# Nanobody variants against bacterial ribosomal protein bS20

The target is the bacterial small ribosomal subunit protein bS20.

Target sequence: MANHKSALKRNRQNHKKNERNKGYRTLVKTLSKKVRTEAEAGNKEQAQKELKTAQKAIAKVGGKGILHARAASRKISSLTRLVNRTP

Starting nanobody, numbered sequentially along the chain: EVQLLESGGGEVQPGGSLRLSCAASGFTSPIIAMSWYRQAPGKQREWVSTIAELGDADYAESVKGRFTISRDNAKNTLYLQMSSLRAEDTAVYYCATLNVYEDDEDDVEVNIYWGQGTLVTVKP

Predicted starting complex, target first:
């Protein structure tokens, strides 16, 4: 027989998670932007400091399942390469 | 102690305006993202708007062009300027913050904090 009640419960839970996830996605975007801004300004030391914070936070968000693990790893790698090539 | 205190709710006529505030205190690190959510009677809480520490803002489609989110980082205060208000905007509005907090070791915590809400009523 139809799983109407289970489907409704899952939909309600998914909606709640999506709303919470909006903040975490903004957090990842913001931390990434802070790294990029310092690197593009030529501030390598500050960019390295921002990278350490961003790397840890992005990894934690990925570990919570809010980002796919592959997406979190790619974001971290991209930011690391950017900072490393800053003069 | 972390505290989020919303204010500015009240009754307003359709087409009217209100400005909500949320004062955040007790945070020891920068607040990376601040958001407004709302919950109408009998409905699920829904996201309204988020503003990042660096000023980038995003809005739910239902409020674009009518609501403006802003923040004062020096005061850790979040604002929502609401205009062209409609009956469907009636809800309790909640402030939420998302922080990165470094502990003593090599790890961080990513926490969300919620305010108590402020009621906005749009009446005919």

All structures and shifts in binding described here come from prediction, not measurement.

## CDR2, CDR3 and the target's lysines

Trial 1 applies T50→I and E53→D to the starting nanobody, and the variant is expected to be a weaker binder. In CDR2, T50 rests against target T26, and E53 forms a salt bridge with target K34. Isoleucine adds bulk and removes a hydroxyl, while aspartate shortens the acid's reach. Either could hurt, but the variant has no reliable pose to inspect. The start remains the running best.

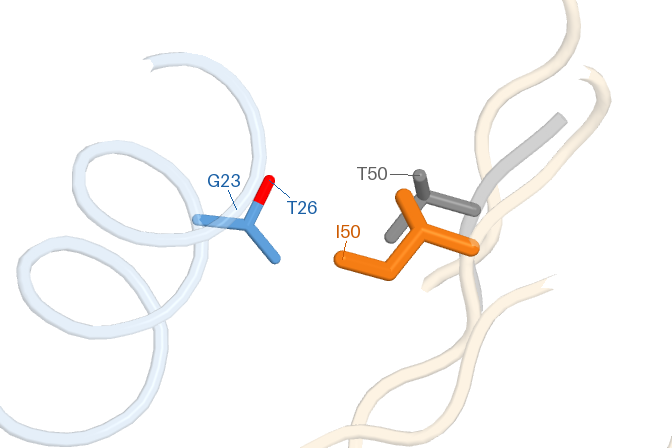
T50→I beside target G23 and T26, with the old side chain gray, the new one orange and the target's residues blue. Throughout, dashed lines are the polar contacts of just the one model drawn; the text follows the consensus of the predictions, so the two can differ.

Trial 2, D107→S with V108→L, also gives a weaker predicted binder. In CDR3, D107 pairs with target K60, while V108 lies against target K56 and A57 and makes a backbone hydrogen bond to K60. The variant's placement is uncertain, but serine cannot supply the charge, and the longer leucine may shift the backbone.

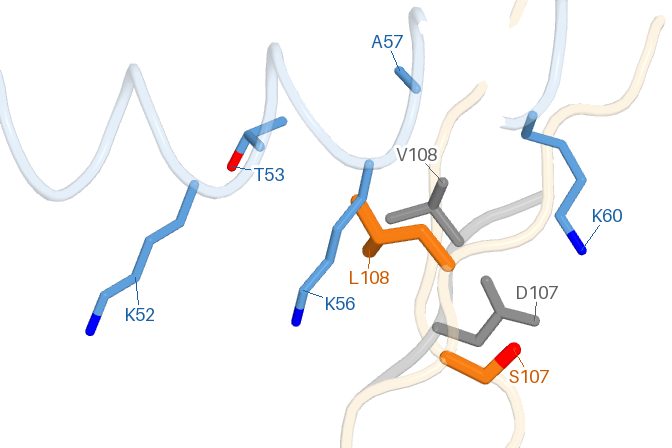
V108→L and D107→S near target K56, A57 and K60.

Trial 3 combines D56→F and V108→I, and a much weaker binder is expected. Phenylalanine cannot keep the salt bridge from binder D56 to target K33, whereas isoleucine only adds a methyl group near target K56 and A57. The lost charge seems the likelier cause, though neither change is tested alone and the new contacts are unresolved.

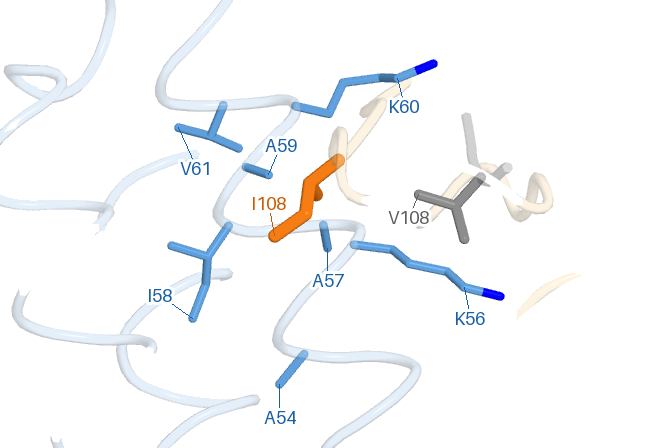
V108→I laid onto the earlier design's pose, near target K56, A57 and K60.

## CDR1 and the surface around target L27

In trial 4, I32→D and E53→Q make for a weaker predicted binder. Binder I32 covers target L27 and T30, a largely nonpolar spot where aspartate would pay a price for shedding water. Glutamine keeps the length of E53 but lacks its charge for target K34. Both are plausible costs, with no dependable structure to separate them.

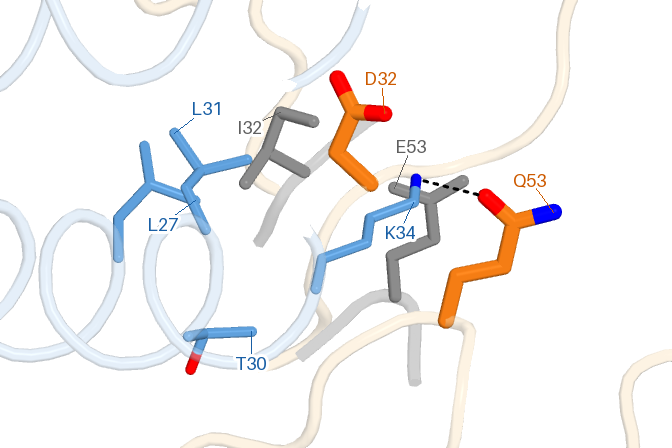
I32→D and E53→Q with target L27, T30, L31 and K34.

Trial 5 brings I32→F and V110→E, and the result is expected to bind much more weakly. Phenylalanine is nonpolar but may be too large for the space beside target L27 and T30. Binder V110 nestles against target Y24 and A57, where glutamate could bury a charge. No convincing bound arrangement emerges.

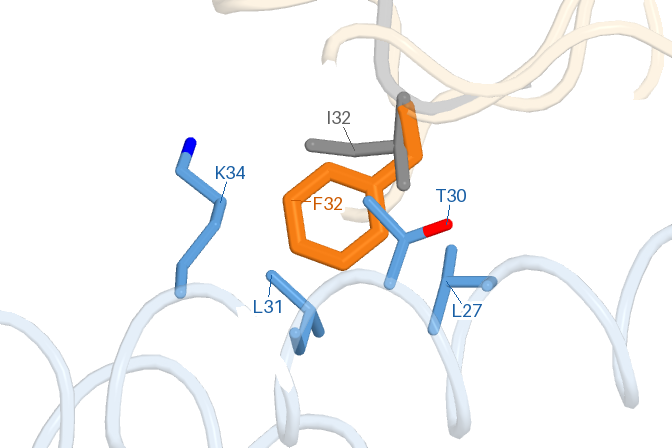
I32→F overlaid on the earlier design's pose, with target L27, T30, L31 and K34.

With I32→G and D103→V, trial 6 is expected to yield a weaker binder. Glycine removes the side chain that meets target L27 and T30 and makes the loop more flexible. Binder D103 has no lasting contact with the target, so suspicion falls mainly on position 32, although the variant cannot be placed reliably.

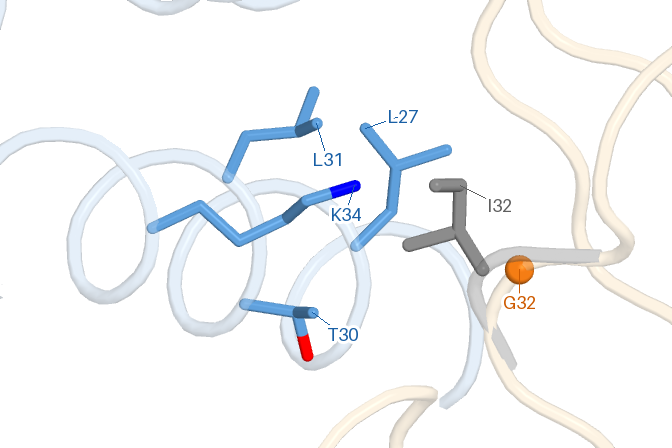
I32→G set on the earlier design's pose, beside target L27, T30, L31 and K34.

## The target helix from G23 to K34

Trial 7 pairs L54→D with L98→G, and predicted binding weakens. Binder L54 lies along target K33 and K34, and binder L98 covers target G23, Y24 and L27. Aspartate might attract the lysines, but it offers little to their hydrocarbon stems, and glycine probably leaves a hollow. The new geometry is too uncertain to confirm either idea.

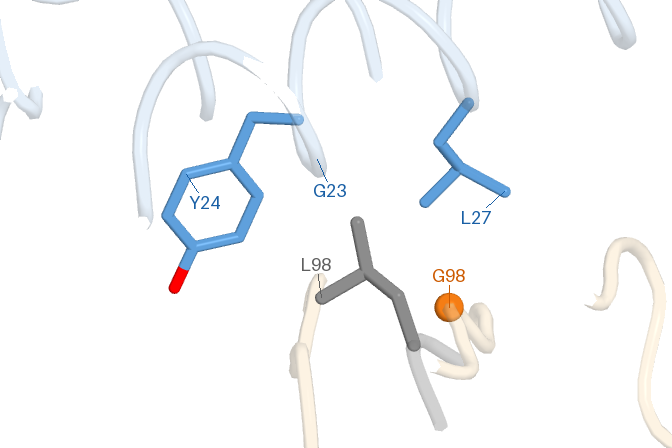
L98→G opposite target G23, Y24 and L27.

Trial 8 introduces A52→L and D106→N and is expected to give a far weaker binder. The small binder A52 sits against target T30, so leucine may push the surfaces apart. Binder D106 makes a backbone hydrogen bond to target K56, which asparagine could in principle keep. Crowding is the simpler reading, though no trustworthy pose supports it.

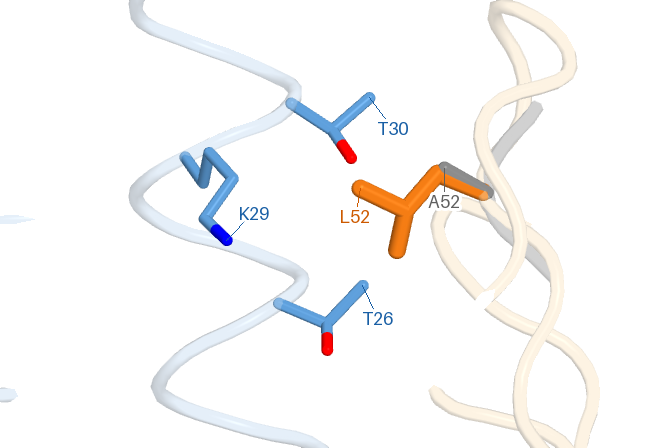
A52→L laid onto the earlier design's pose, near target T26, K29 and T30.

For trial 9, T50→P and E109→A, the prediction is a much weaker binder. Proline could distort the strand that holds T50 against target T26, and alanine removes the salt bridge from binder E109 to target K60. The variant has no well-defined position on the target, and the start is still the running best.

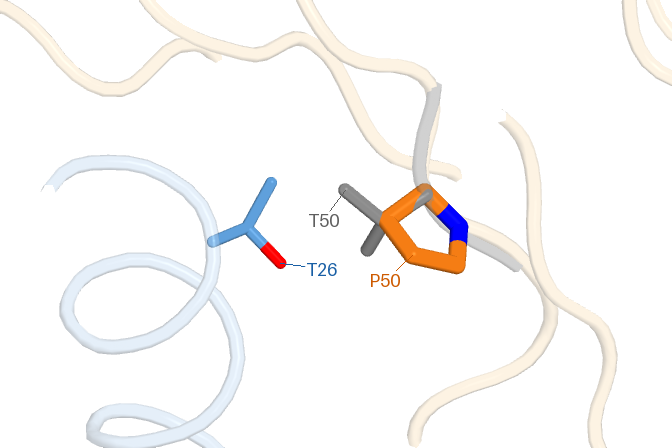
T50→P overlaid on the earlier design's pose, beside target T26.

## CDR3 and its neighbours across the target helices

Trial 10 makes L98→Y and N99→T, and this variant is expected to be a stronger binder. Tyrosine keeps leucine's contacts with target G23 and Y24, gives up L27 and adds a hydrogen bond to the backbone of target R20. Binder position 99 only grazes target L27, before and after. Elsewhere, binder I32 gains target L31, and binder I112 meets target Y24. A ring tipped with a hydroxyl plausibly suits this site, though its effect is not isolated. Both changes enter the running best.

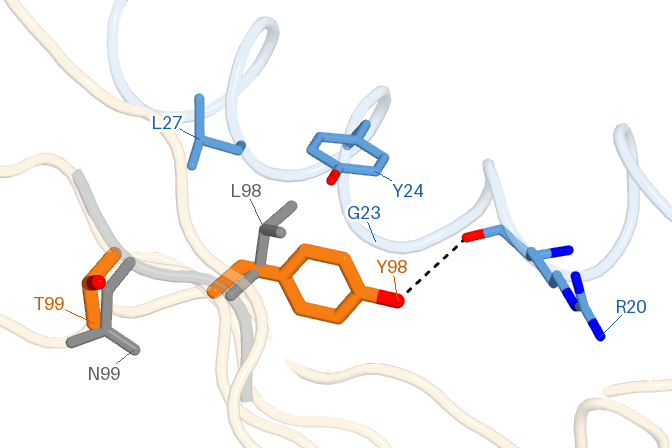
L98→Y and N99→T with target R20, G23, Y24 and L27.

Trial 11 adds E102→Y and I112→E, and a much stronger binder is expected. Y102 keeps the hydrogen bond that glutamate makes to target T53 and also rests against that residue. E112 touches target Y24, as isoleucine does. Binder W47 now reaches target E19, binder D58 forms a salt bridge with target K22, and binder Y98 picks up target L27. The gain may therefore reflect better seating of the whole nanobody. Both changes are carried forward.

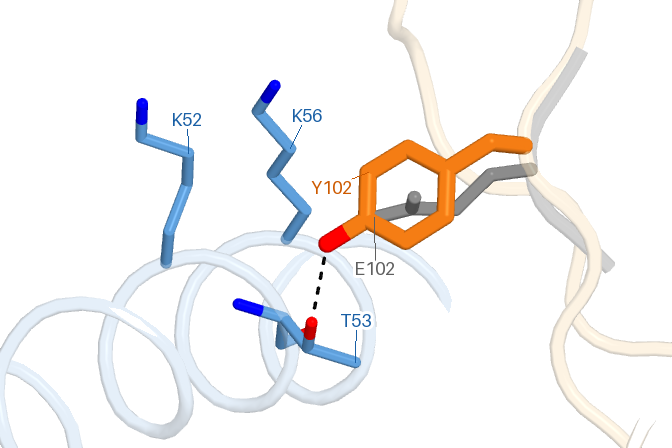
E102→Y near target K52, T53 and K56.

In trial 12, E53→L and D58→A leave a far weaker predicted binder than the new running best. Each removes a CDR2 salt bridge, to target K34 and K22 respectively, and no clear pose remains. These acids may pin the nanobody at two well-separated points along the helix.

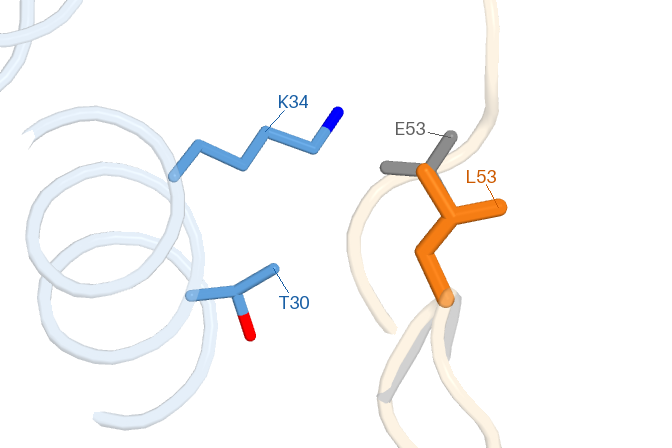
E53→L set on the earlier design's pose, with target T30 and K34.

Trial 13 tries E109→D and V110→I, and the variant is expected to bind more weakly. D109 retains the salt bridge to target K60. I110 still meets target Y24, L27 and A57, but touches K60 in place of V61. Binder E112 gains a hydrogen bond to target Y24, while binder Y98 loses target L27. The extra methyl may disturb a snug nonpolar cluster, although the shorter acid could also contribute.

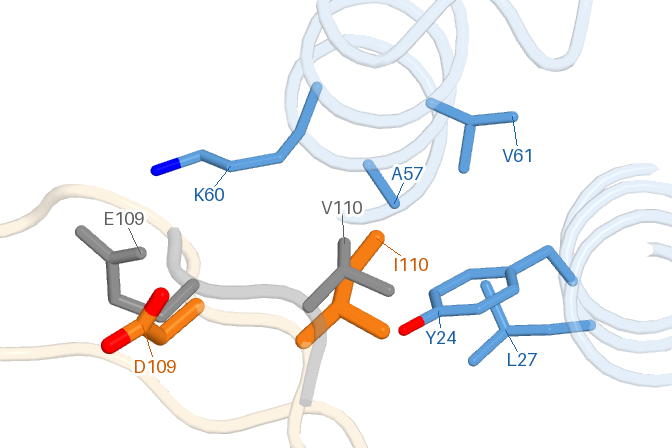
V110→I and E109→D among target Y24, L27, A57, K60 and V61.

Y98→I and V100→L, in trial 14, give a weaker predicted binder. I98 touches the same target residues as tyrosine: G23, Y24 and L27. Binder position 100 moves from target L27 to L31, while binder I32 loses L31 and binder V110 loses L27. The longer leucine may displace its neighbours, so preserving nonpolar character need not preserve the fit.

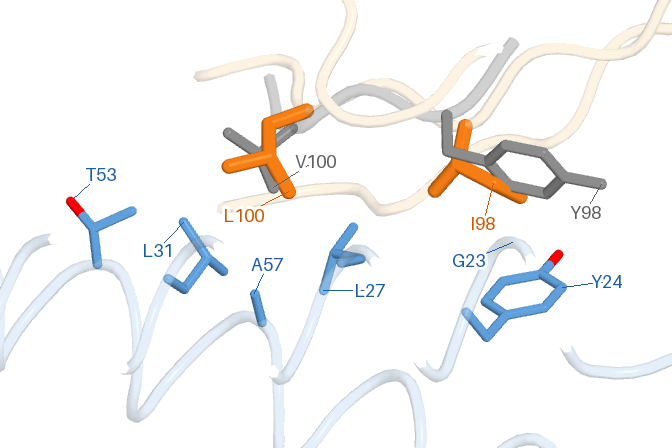
Y98→I and V100→L with target G23, Y24, L27 and L31.

## Around target Y24 and T26, and the CDR3 tip

Trial 15 combines T50→R with E112→W, and the expectation is a much weaker binder. T50 and E112 lie against target T26 and Y24 respectively, and both replacements are considerably larger. Arginine also brings positive charge toward a lysine-rich surface. Crowding and repulsion are reasonable guesses in the absence of a credible pose.

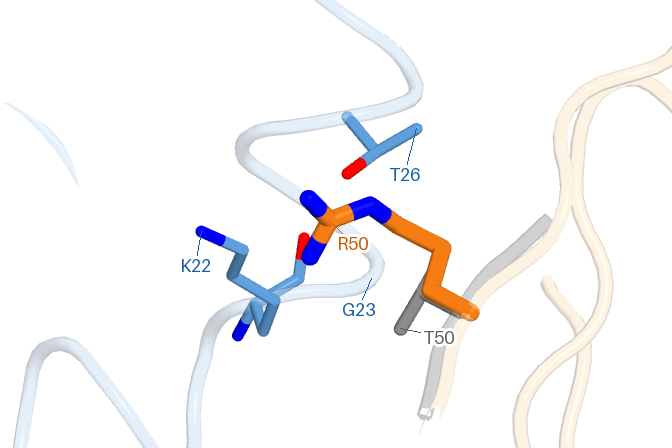
T50→R laid onto the earlier design's pose, near target K22, G23 and T26.

Trial 16, Y98→Q with V108→E, is likewise expected to produce a far weaker binder. Glutamine removes the ring that covers target G23, Y24 and L27. Glutamate replaces a compact valine against target K56 and A57. The new contacts are unknown, but any attraction to nearby lysines apparently fails to offset the loss of nonpolar surface.

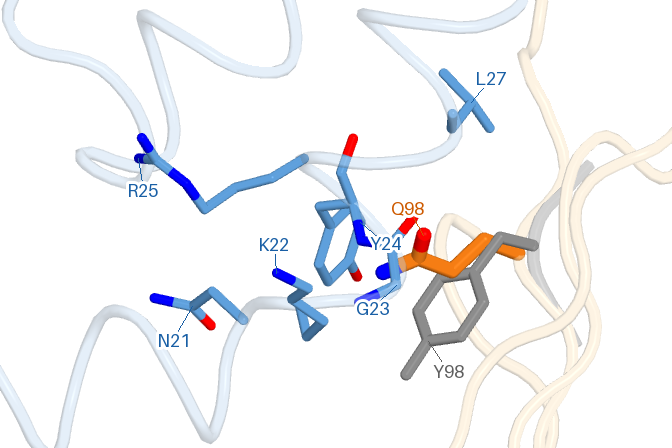
Y98→Q overlaid on the earlier design's pose, facing target G23, Y24 and L27.

Trial 17 makes Y101→D and D103→V, and a stronger binder is expected. Neither position holds a steady contact with the target, before or after. Nearby, binder V100 gains target A57, while binder V108 loses A57 and gains a backbone hydrogen bond to target K60. Binder Y102 stops leaning on target T53 but keeps its hydrogen bond, and binder D106 loses its backbone hydrogen bond to target K56. The loop may settle differently, but these mixed shifts do not clearly explain the gain. Both changes join the running best.

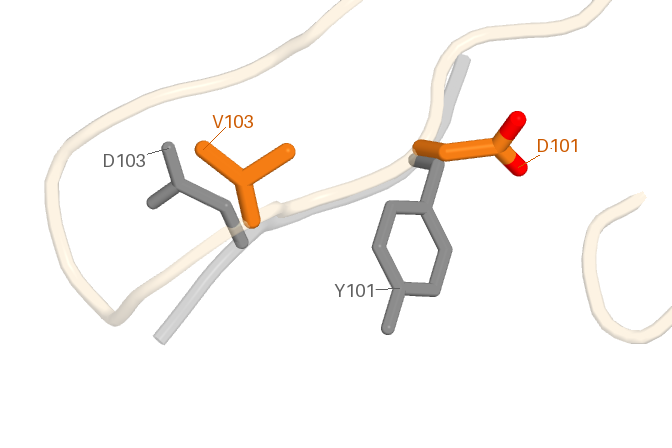
Y101→D and D103→V, with no target residue close enough to be drawn.

In trial 18, A33→R and T99→R are expected to make a much weaker binder. Binder A33 fits against target T26, and binder T99 only brushes target L27. Two long, positive side chains probably crowd this basic helix and are repelled by it, though the variant has no reliable placement.

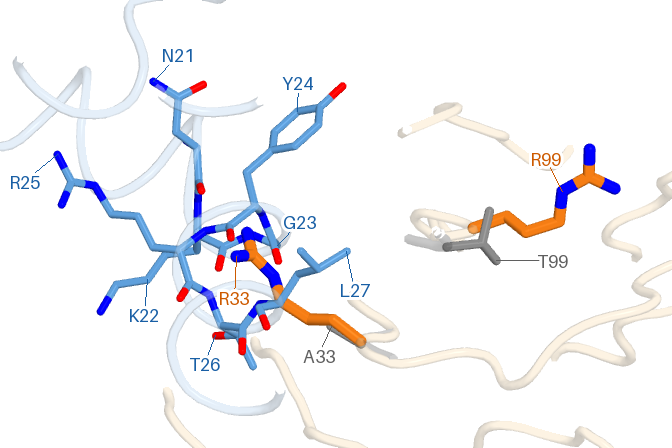
A33→R and T99→R set on the earlier design's pose, along target N21 to L27.

## The interface as a whole

The overall best is the trial 17 design, carrying L98→Y, N99→T, Y101→D, E102→Y, D103→V and I112→E. It is expected to be a much stronger binder than the start, and its interface is predicted with confidence.

Final sequence: EVQLLESGGGEVQPGGSLRLSCAASGFTSPIIAMSWYRQAPGKQREWVSTIAELGDADYAESVKGRFTISRDNAKNTLYLQMSSLRAEDTAVYYCATYTVDYVDEDDVEVNEYWGQGTLVTVKP

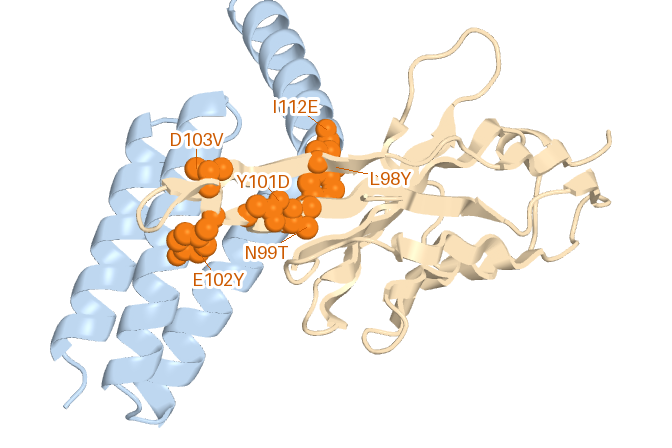
The whole final complex, with the target pale blue, the binder pale orange and the side chains that differ from the start as orange spheres.

The predictions favor a closely fitted nonpolar centre bordered by acids. Binder I32, Y98, V100 and V110 gather around target L27, with Y98 and V110 also covering target Y24. The preferred set has an aromatic ring at 98 and compact branched side chains at the others. Small residues at binder positions 33 and 50 suit target T26, valine at 108 suits target K56, and tyrosine at 102 offers a hydrogen bond to target T53. At the border, binder E53, D56, D58 and D107 pair with target K34, K33, K22 and K60 respectively.

Because the changes come in pairs, preferences at single positions remain inferences. Taken together, the predictions argue against removing those acids, putting charge or glycine in the nonpolar centre, placing proline at binder position 50, or adding bulk at 33, 50 and 52, particularly as arginine. Even modest enlargement of binder V100 or V110 accompanies weaker predicted binding, while CDR3 positions 101 and 103, which lack steady target contacts, leave room for variation.